The target is a Novosphingobium protein containing an RNA polymerase sigma factor 70 region 4 type 2 domain, and the sequence shown may be only part of it. Its site is mostly helical, a hydrophobic surface bordered by polar and charged side chains.

Target sequence: MSRQPSRRALLRAERRGLSRMTPFQREVFLTLRIETVSYAELARHHGVGVGEIETAFTQALLILMRCVREREPWWRRLWPW

Starting nanobody (VHH): QVQLQESGGGLVQAGGSLRLSCAGSGRLSSFPLIAWFRQAPGKEREFVSSILRRGVSTVYRDSVKGRFTIARDNAANAVYLQMNSLKPEDTAVYYCAAVDQRLMRFYWGQGTQVTVSS

Both chains are numbered sequentially, without an antibody scheme. All structures and binding effects described here are predicted by computation, and none is measured. Each step edits the parent, the best design so far.

## Step 1: Positions 33 and 101

What follows from L33→V in CDR1 and Q101→E in CDR3?

Result: The variant is far inferior by the score. In the parent, L33 rests on target L61 and L62, and Q101 on target F29, F57 and L61. The variant cannot be placed reliably, but a shorter side chain and a charge beside this hydrophobic patch are both plausible costs.

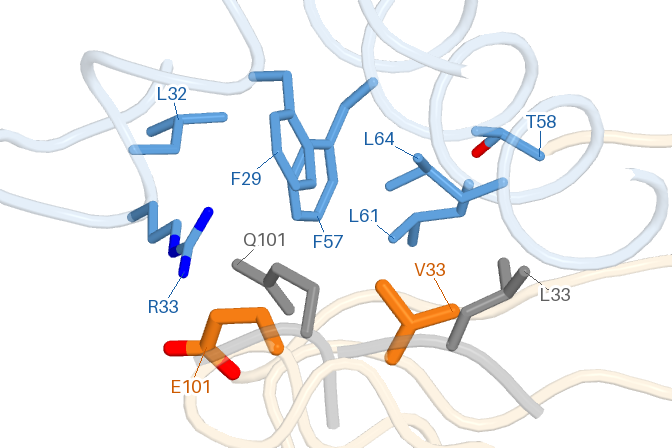
Q101→E and L33→V near target F29, F57 and L61, with old side chains gray, new ones orange and target residues blue. These views use one predicted model apiece and draw its polar contacts as dashes; the text follows the consensus of the predictions, so the two can differ.

## Step 2: Positions 55 and 59

How does CDR2 take G55→M with V59→H?

Result: By the score, this pair is far inferior. The parent's G55 grazes target Y39 and E54, while its V59 lies against target T58. The new contacts are uncertain. Replacing glycine may strain the loop, or histidine may fit poorly where valine sits.

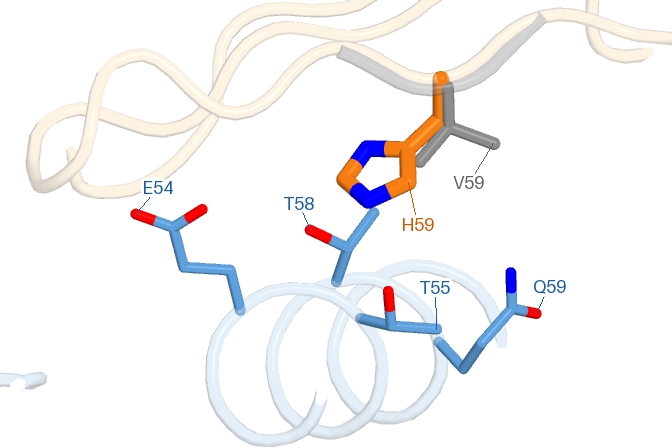
V59→H, overlaid on the parent's pose, near target T55 and T58.

## Step 3: Positions 33 and 99

Does L33→N in CDR1, with V99→A in CDR3, help or hurt?

Result: It hurts, giving a design far inferior by the score. Binder L33 covers target L61 and L62, and binder V99 covers target M65. No dependable pose emerges, but polar asparagine and tiny alanine probably leave these greasy side chains poorly covered.

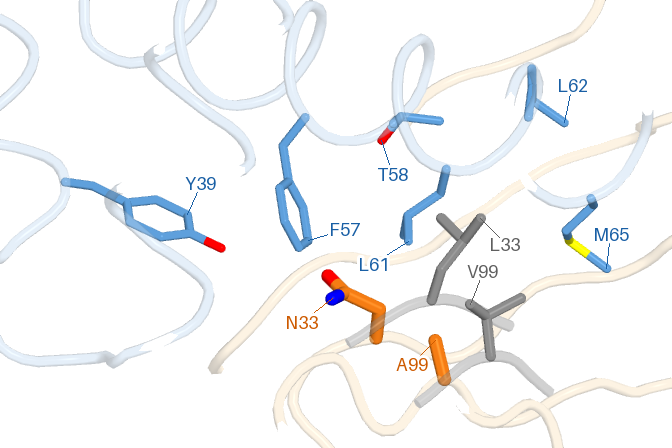
L33→N and V99→A near target L61, L62 and M65.

## Step 4: Positions 54 and 102

What do R54→K in CDR2 and R102→K in CDR3 do?

Result: The variant is about level by the score, so the parent stays. Binder K54 keeps contact with target Y39 but loses arginine's hydrogen bond to the target V37 backbone. Binder position 102 only skims the target before and after. Both edits preserve a long, positive side chain, which may explain the tolerance.

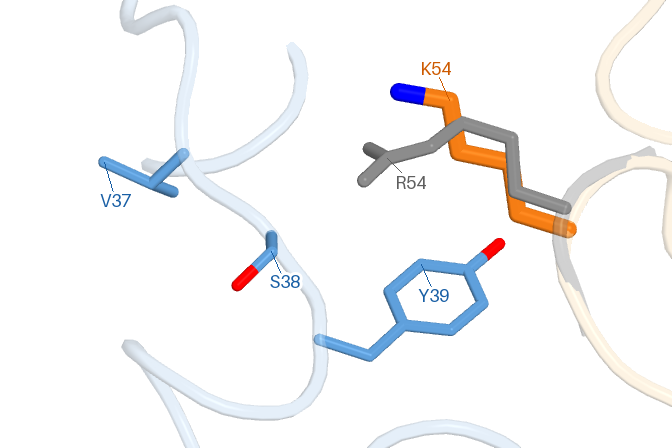
R54→K beside target V37, S38 and Y39.

## Step 5: Positions 50 and 106

How do S50→V in CDR2 and F106→Y in CDR3 fare?

Result: They are inferior by the score. Binder S50 lightly touches target T58 and L62, while binder F106 sits against target L10, M65 and V68. The variant's placement is unclear. Tyrosine's hydroxyl may suit those nonpolar neighbours poorly, or valine may crowd its surroundings.

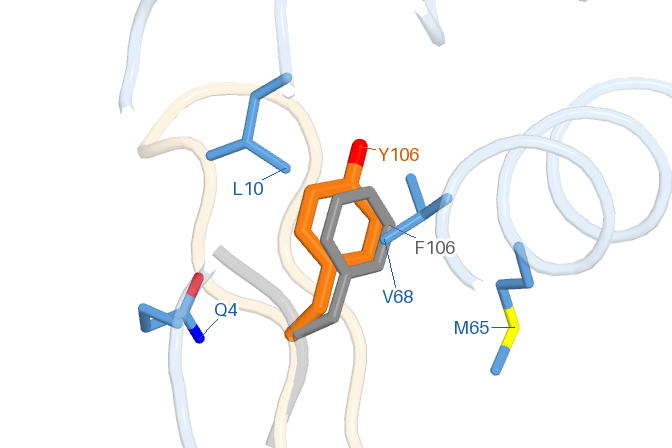
F106→Y among target Q4, L10, M65 and V68.

## Step 6: Positions 33 and 52

What happens with L33→F in CDR1 and L52→Y in CDR2?

Result: The design comes out far inferior by the score. Both leucines are well engaged in the parent, L33 with target L61 and L62, and L52 with target Y39, E54, F57 and T58. Rigid rings may be too bulky here, though there is no trustworthy pose to confirm it.

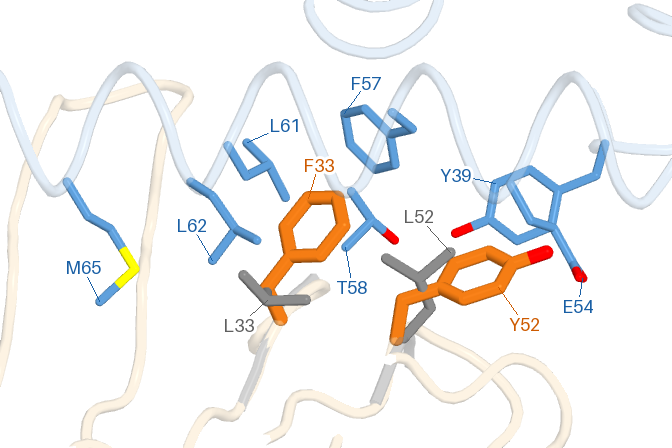
L52→Y and L33→F, overlaid on the parent's pose, near target Y39, F57 and L62.

## Step 7: Positions 33 and 52

And if the same leucines change by L33→V and L52→E?

Result: This version is also far inferior by the score, and its contacts are unresolved. Valine may fall short of target L61 and L62, while glutamate would bring a negative charge close to target E54.

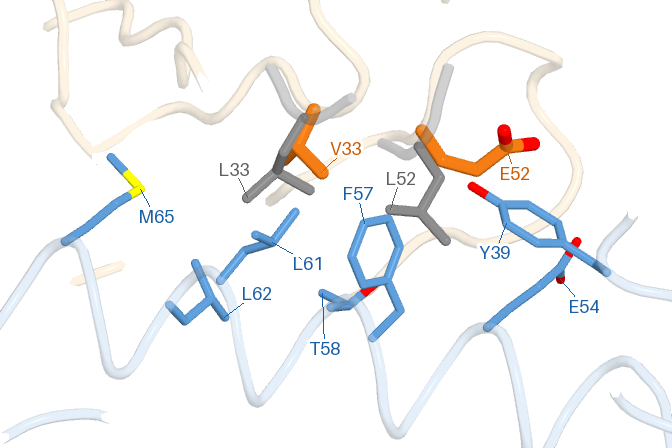
L52→E and L33→V, overlaid on the parent's pose, near target E54, L61 and L62.

## Step 8: Positions 54 and 55

Where do the CDR2 edits R54→F and G55→S leave the design?

Result: They leave it far inferior by the score, with no reliable placement. Phenylalanine cannot supply the side-chain hydrogen bond from binder R54 to target V37, but step 4 loses that bond harmlessly. Losing the positive charge or glycine's backbone freedom seems a likelier cause.

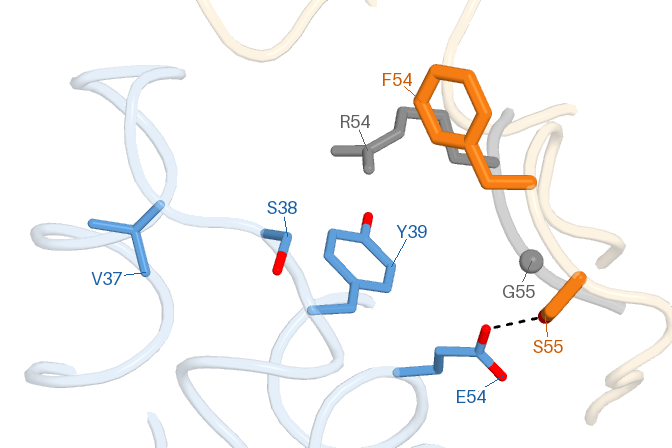
R54→F and G55→S near target V37, Y39 and E54.

## Step 9: Positions 52 and 99

What is the effect of L52→T in CDR2 and V99→T in CDR3?

Result: By the score, the variant is far inferior. The parent's L52 reaches target Y39 and F57, among others, and its V99 meets target M65. The new pose is uncertain, but threonine adds a hydroxyl at both places and shortens the first, probably weakening nonpolar contact.

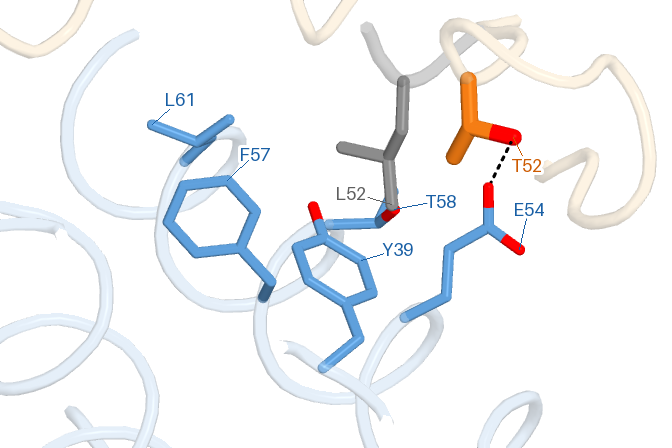
L52→T near target Y39, E54, F57 and T58.

## Step 10: Positions 32 and 99

How does P32→T in CDR1 work with V99→I in CDR3?

Result: The pair is superior by the score and gives the new parent. Binder T32 retains proline's contact with target F57 and adds L61, while the larger I99 stays on target M65. Elsewhere, binder L33 gains target T58, though binder F37 and W108 lose M65. Better coverage of the hydrophobic helix may help, but neither edit can be credited alone.

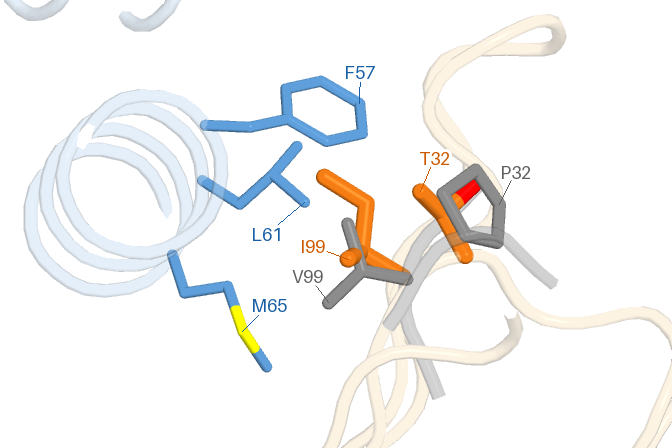
P32→T and V99→I against target F57, L61 and M65.

## Step 11: Positions 55 and 57

What comes of G55→L and S57→A in CDR2?

Result: The outcome is far inferior by the score, without a dependable pose. Binder S57 touches target E54 and hydrogen-bonds to it through the backbone, as alanine could too. Every variant replacing binder G55 falls sharply, suggesting that the loop needs glycine, although each carries a second edit.

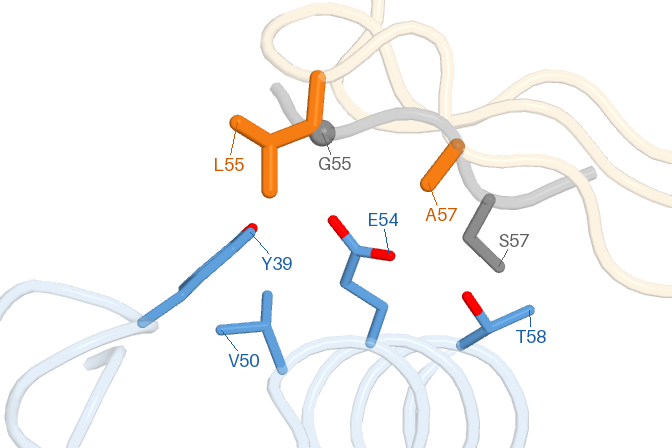
S57→A and G55→L near target Y39, V50 and E54.

## Step 12: Positions 54 and 105

How does R54→K in CDR2 fare alongside R105→V in CDR3?

Result: Superior by the score, this variant becomes the parent. Binder K54 stays on target Y39 and forms a salt bridge with E35. Binder V105 gives up arginine's contact with target Q4, while framework F37 picks up target L62 and M65. The bridge may help, but R54→K brings neither bridge nor gain in step 4, so its partner edit or the changed parent probably matters.

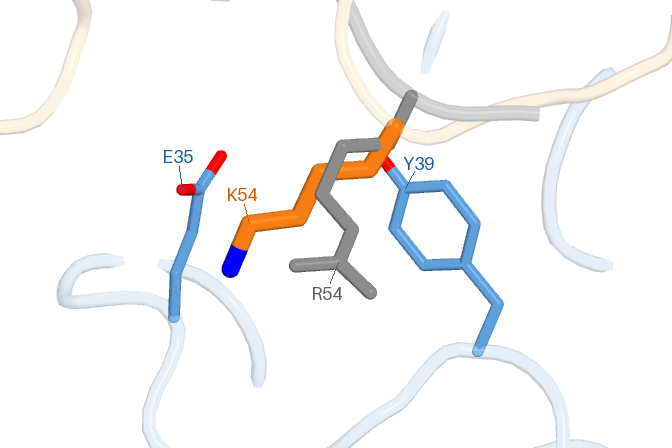
R54→K beside target E35 and Y39.

## Step 13: Positions 32 and 53

Do T32→S in CDR1 and R53→L in CDR2 change the standing?

Result: The two designs are roughly tied by the score, and the parent is retained. Binder S32 still meets target F57. Binder L53 loses arginine's salt bridge with target E35, so that bridge appears dispensable, or other shifts offset its loss.

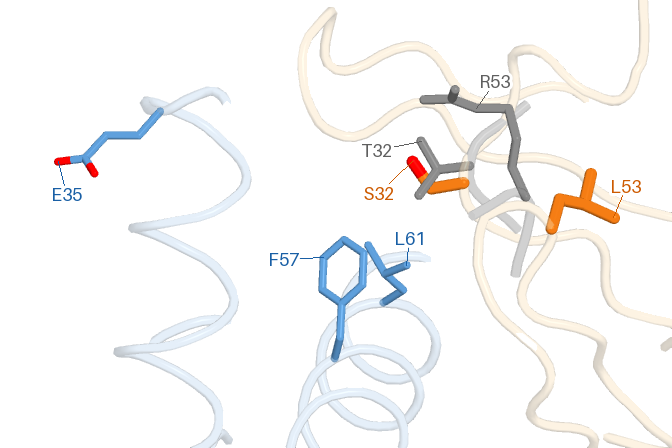
T32→S and R53→L near target E35, F57 and L61.

## Step 14: Positions 59 and 106

What do V59→I in CDR2 and F106→V in CDR3 bring?

Result: The design is superior by the score, and both edits carry forward. The longer I59 reaches target T55 as well as T58. Binder V106 gives up target L10 and L64, keeps M65 and V68, and makes a backbone hydrogen bond to Q4. The ring thus seems unnecessary, though either edit could drive the gain.

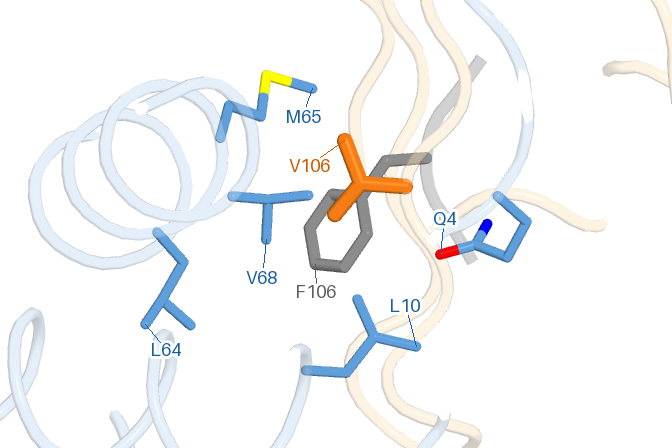
F106→V near target Q4, L10, M65 and V68.

## Step 15: Positions 57 and 102

How do S57→A in CDR2 and R102→K in CDR3 compare with the parent?

Result: They prove inferior by the score. Binder A57 still touches target E54, but the backbone hydrogen bond disappears. In this parent R102 forms a salt bridge with target E35, whereas K102 only brushes R33. That may explain the contrast with step 4, where R102 has no bridge to lose.

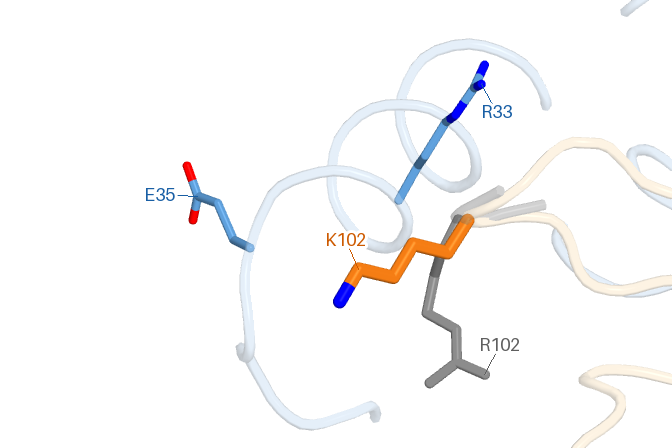
R102→K near target R33 and E35.

## Step 16: Positions 35 and 102

What follows from A35→F in CDR1 and R102→Y in CDR3?

Result: By the score, the design is far inferior. Binder F35 meets target M65 as alanine does, but the pose shifts, and binder positions 54 and 102 both lose their salt bridges to target E35. Tyrosine lacks the necessary charge, and a ring in alanine's small space may push the binder out of position.

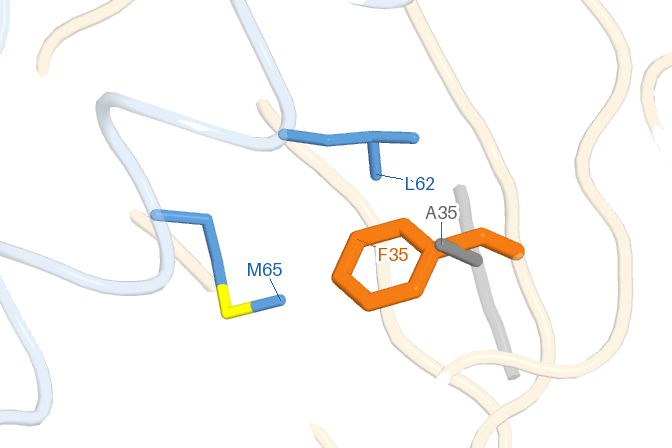
A35→F beside target L62 and M65.

## Step 17: Positions 59 and 102

Does I59→Y in CDR2, with R102→Q in CDR3, help or hurt?

Result: The combination is inferior by the score. Binder Y59 keeps contact with target T55 and T58, but neutral Q102 loses the bridge to target E35. Binder A35 and F37 also slip off target M65. The missing bridge is a plausible cause shared with steps 15 and 16, though never isolated.

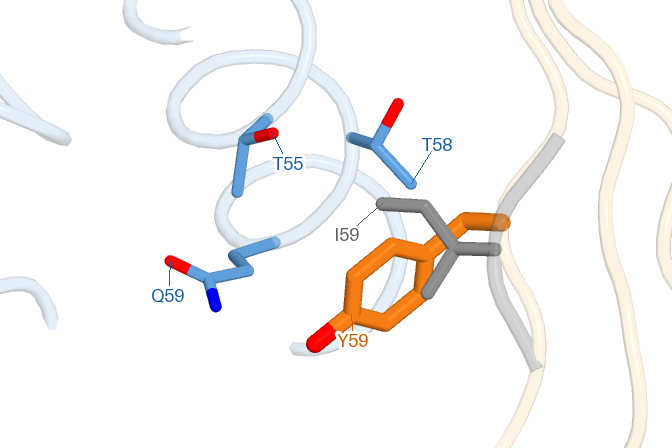
I59→Y near target T55, T58 and Q59.

## Step 18: Positions 99 and 107

How does CDR3 respond to I99→W and Y107→L?

Result: The variant ranks as inferior by the score. Binder W99 keeps target L61, L64 and M65 and adds V68, while binder L107 loses a faint touch on target Q4. However, binder L33, A35 and R45 lose target T58, M65 and R69, respectively. Tryptophan may gain its reach at the expense of the wider fit.

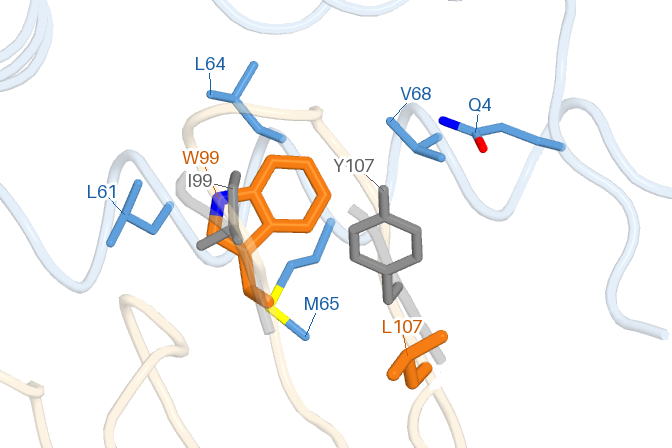
I99→W and Y107→L near target Q4, L61, M65 and V68.

## Step 19: Positions 52 and 103

What happens with L52→M in CDR2 and L103→I in CDR3?

Result: This pair is inferior by the score, so the parent stands. Binder M52 keeps target Y39 and trades E54 for F57, and binder I103 no longer grazes target R7. Binder Q101 loses a hydrogen bond to the target L32 backbone, while binder W108 gains one to that of M65. These mixed changes do not clearly explain the decline.

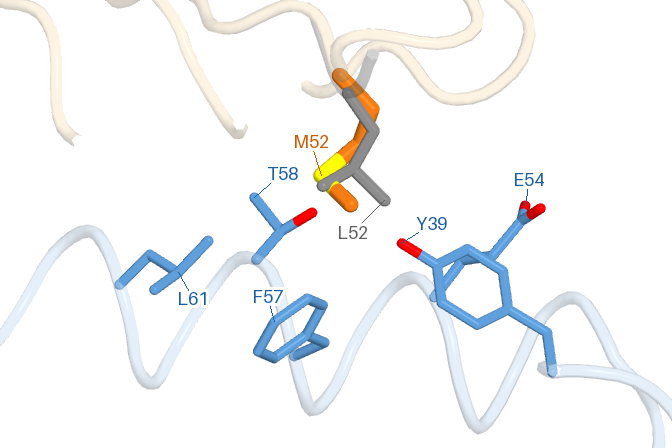
L52→M near target Y39, E54 and F57.

## The best design and what the target wants

The best design comes from step 14 and is far superior to the start by the score, with a confidently predicted interface. It carries P32→T, V99→I, R54→K, R105→V, V59→I and F106→V.

Final sequence: QVQLQESGGGLVQAGGSLRLSCAGSGRLSSFTLIAWFRQAPGKEREFVSSILRKGVSTIYRDSVKGRFTIARDNAANAVYLQMNSLKPEDTAVYYCAAIDQRLMVVYWGQGTQVTVSS

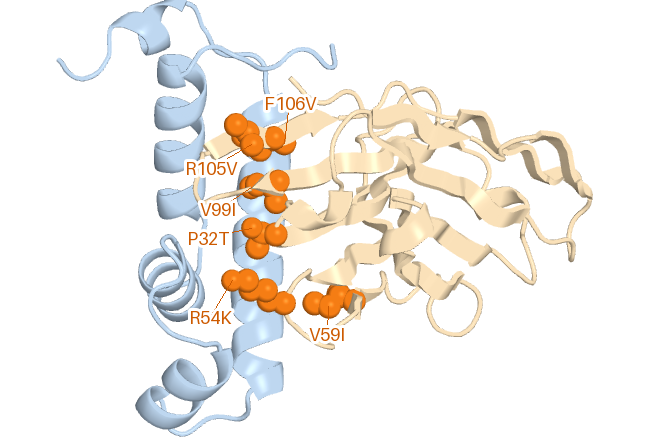
The final complex, with the target pale blue, the binder pale orange and side chains that differ from the start as orange spheres.

The predictions favor medium-sized aliphatic side chains over the target's hydrophobic surface. Binder L33, I99 and V106 together cover target L61, L62, L64, M65 and V68, supported by small A35 and framework F37, F47 and W108. Binder T32 and Q101 meet target F57, with serine apparently tolerated at 32. Binder L52 lies on target Y39, and binder I59 on target T55 and T58.

At the polar border, they favor positive binder K54 and R102 beside target E35, and backbone hydrogen bonds from binder V56 and S57 to target E54, with binder G55 preserved.

They disfavor polar or aromatic replacements at binder positions 33 and 52, a shorter side chain at 33, large rings at 35 or 99, a small or polar residue at 99, and negative charge at 52 or 101. Because every edit is tested with a partner, these preferences remain inferences about predicted binding.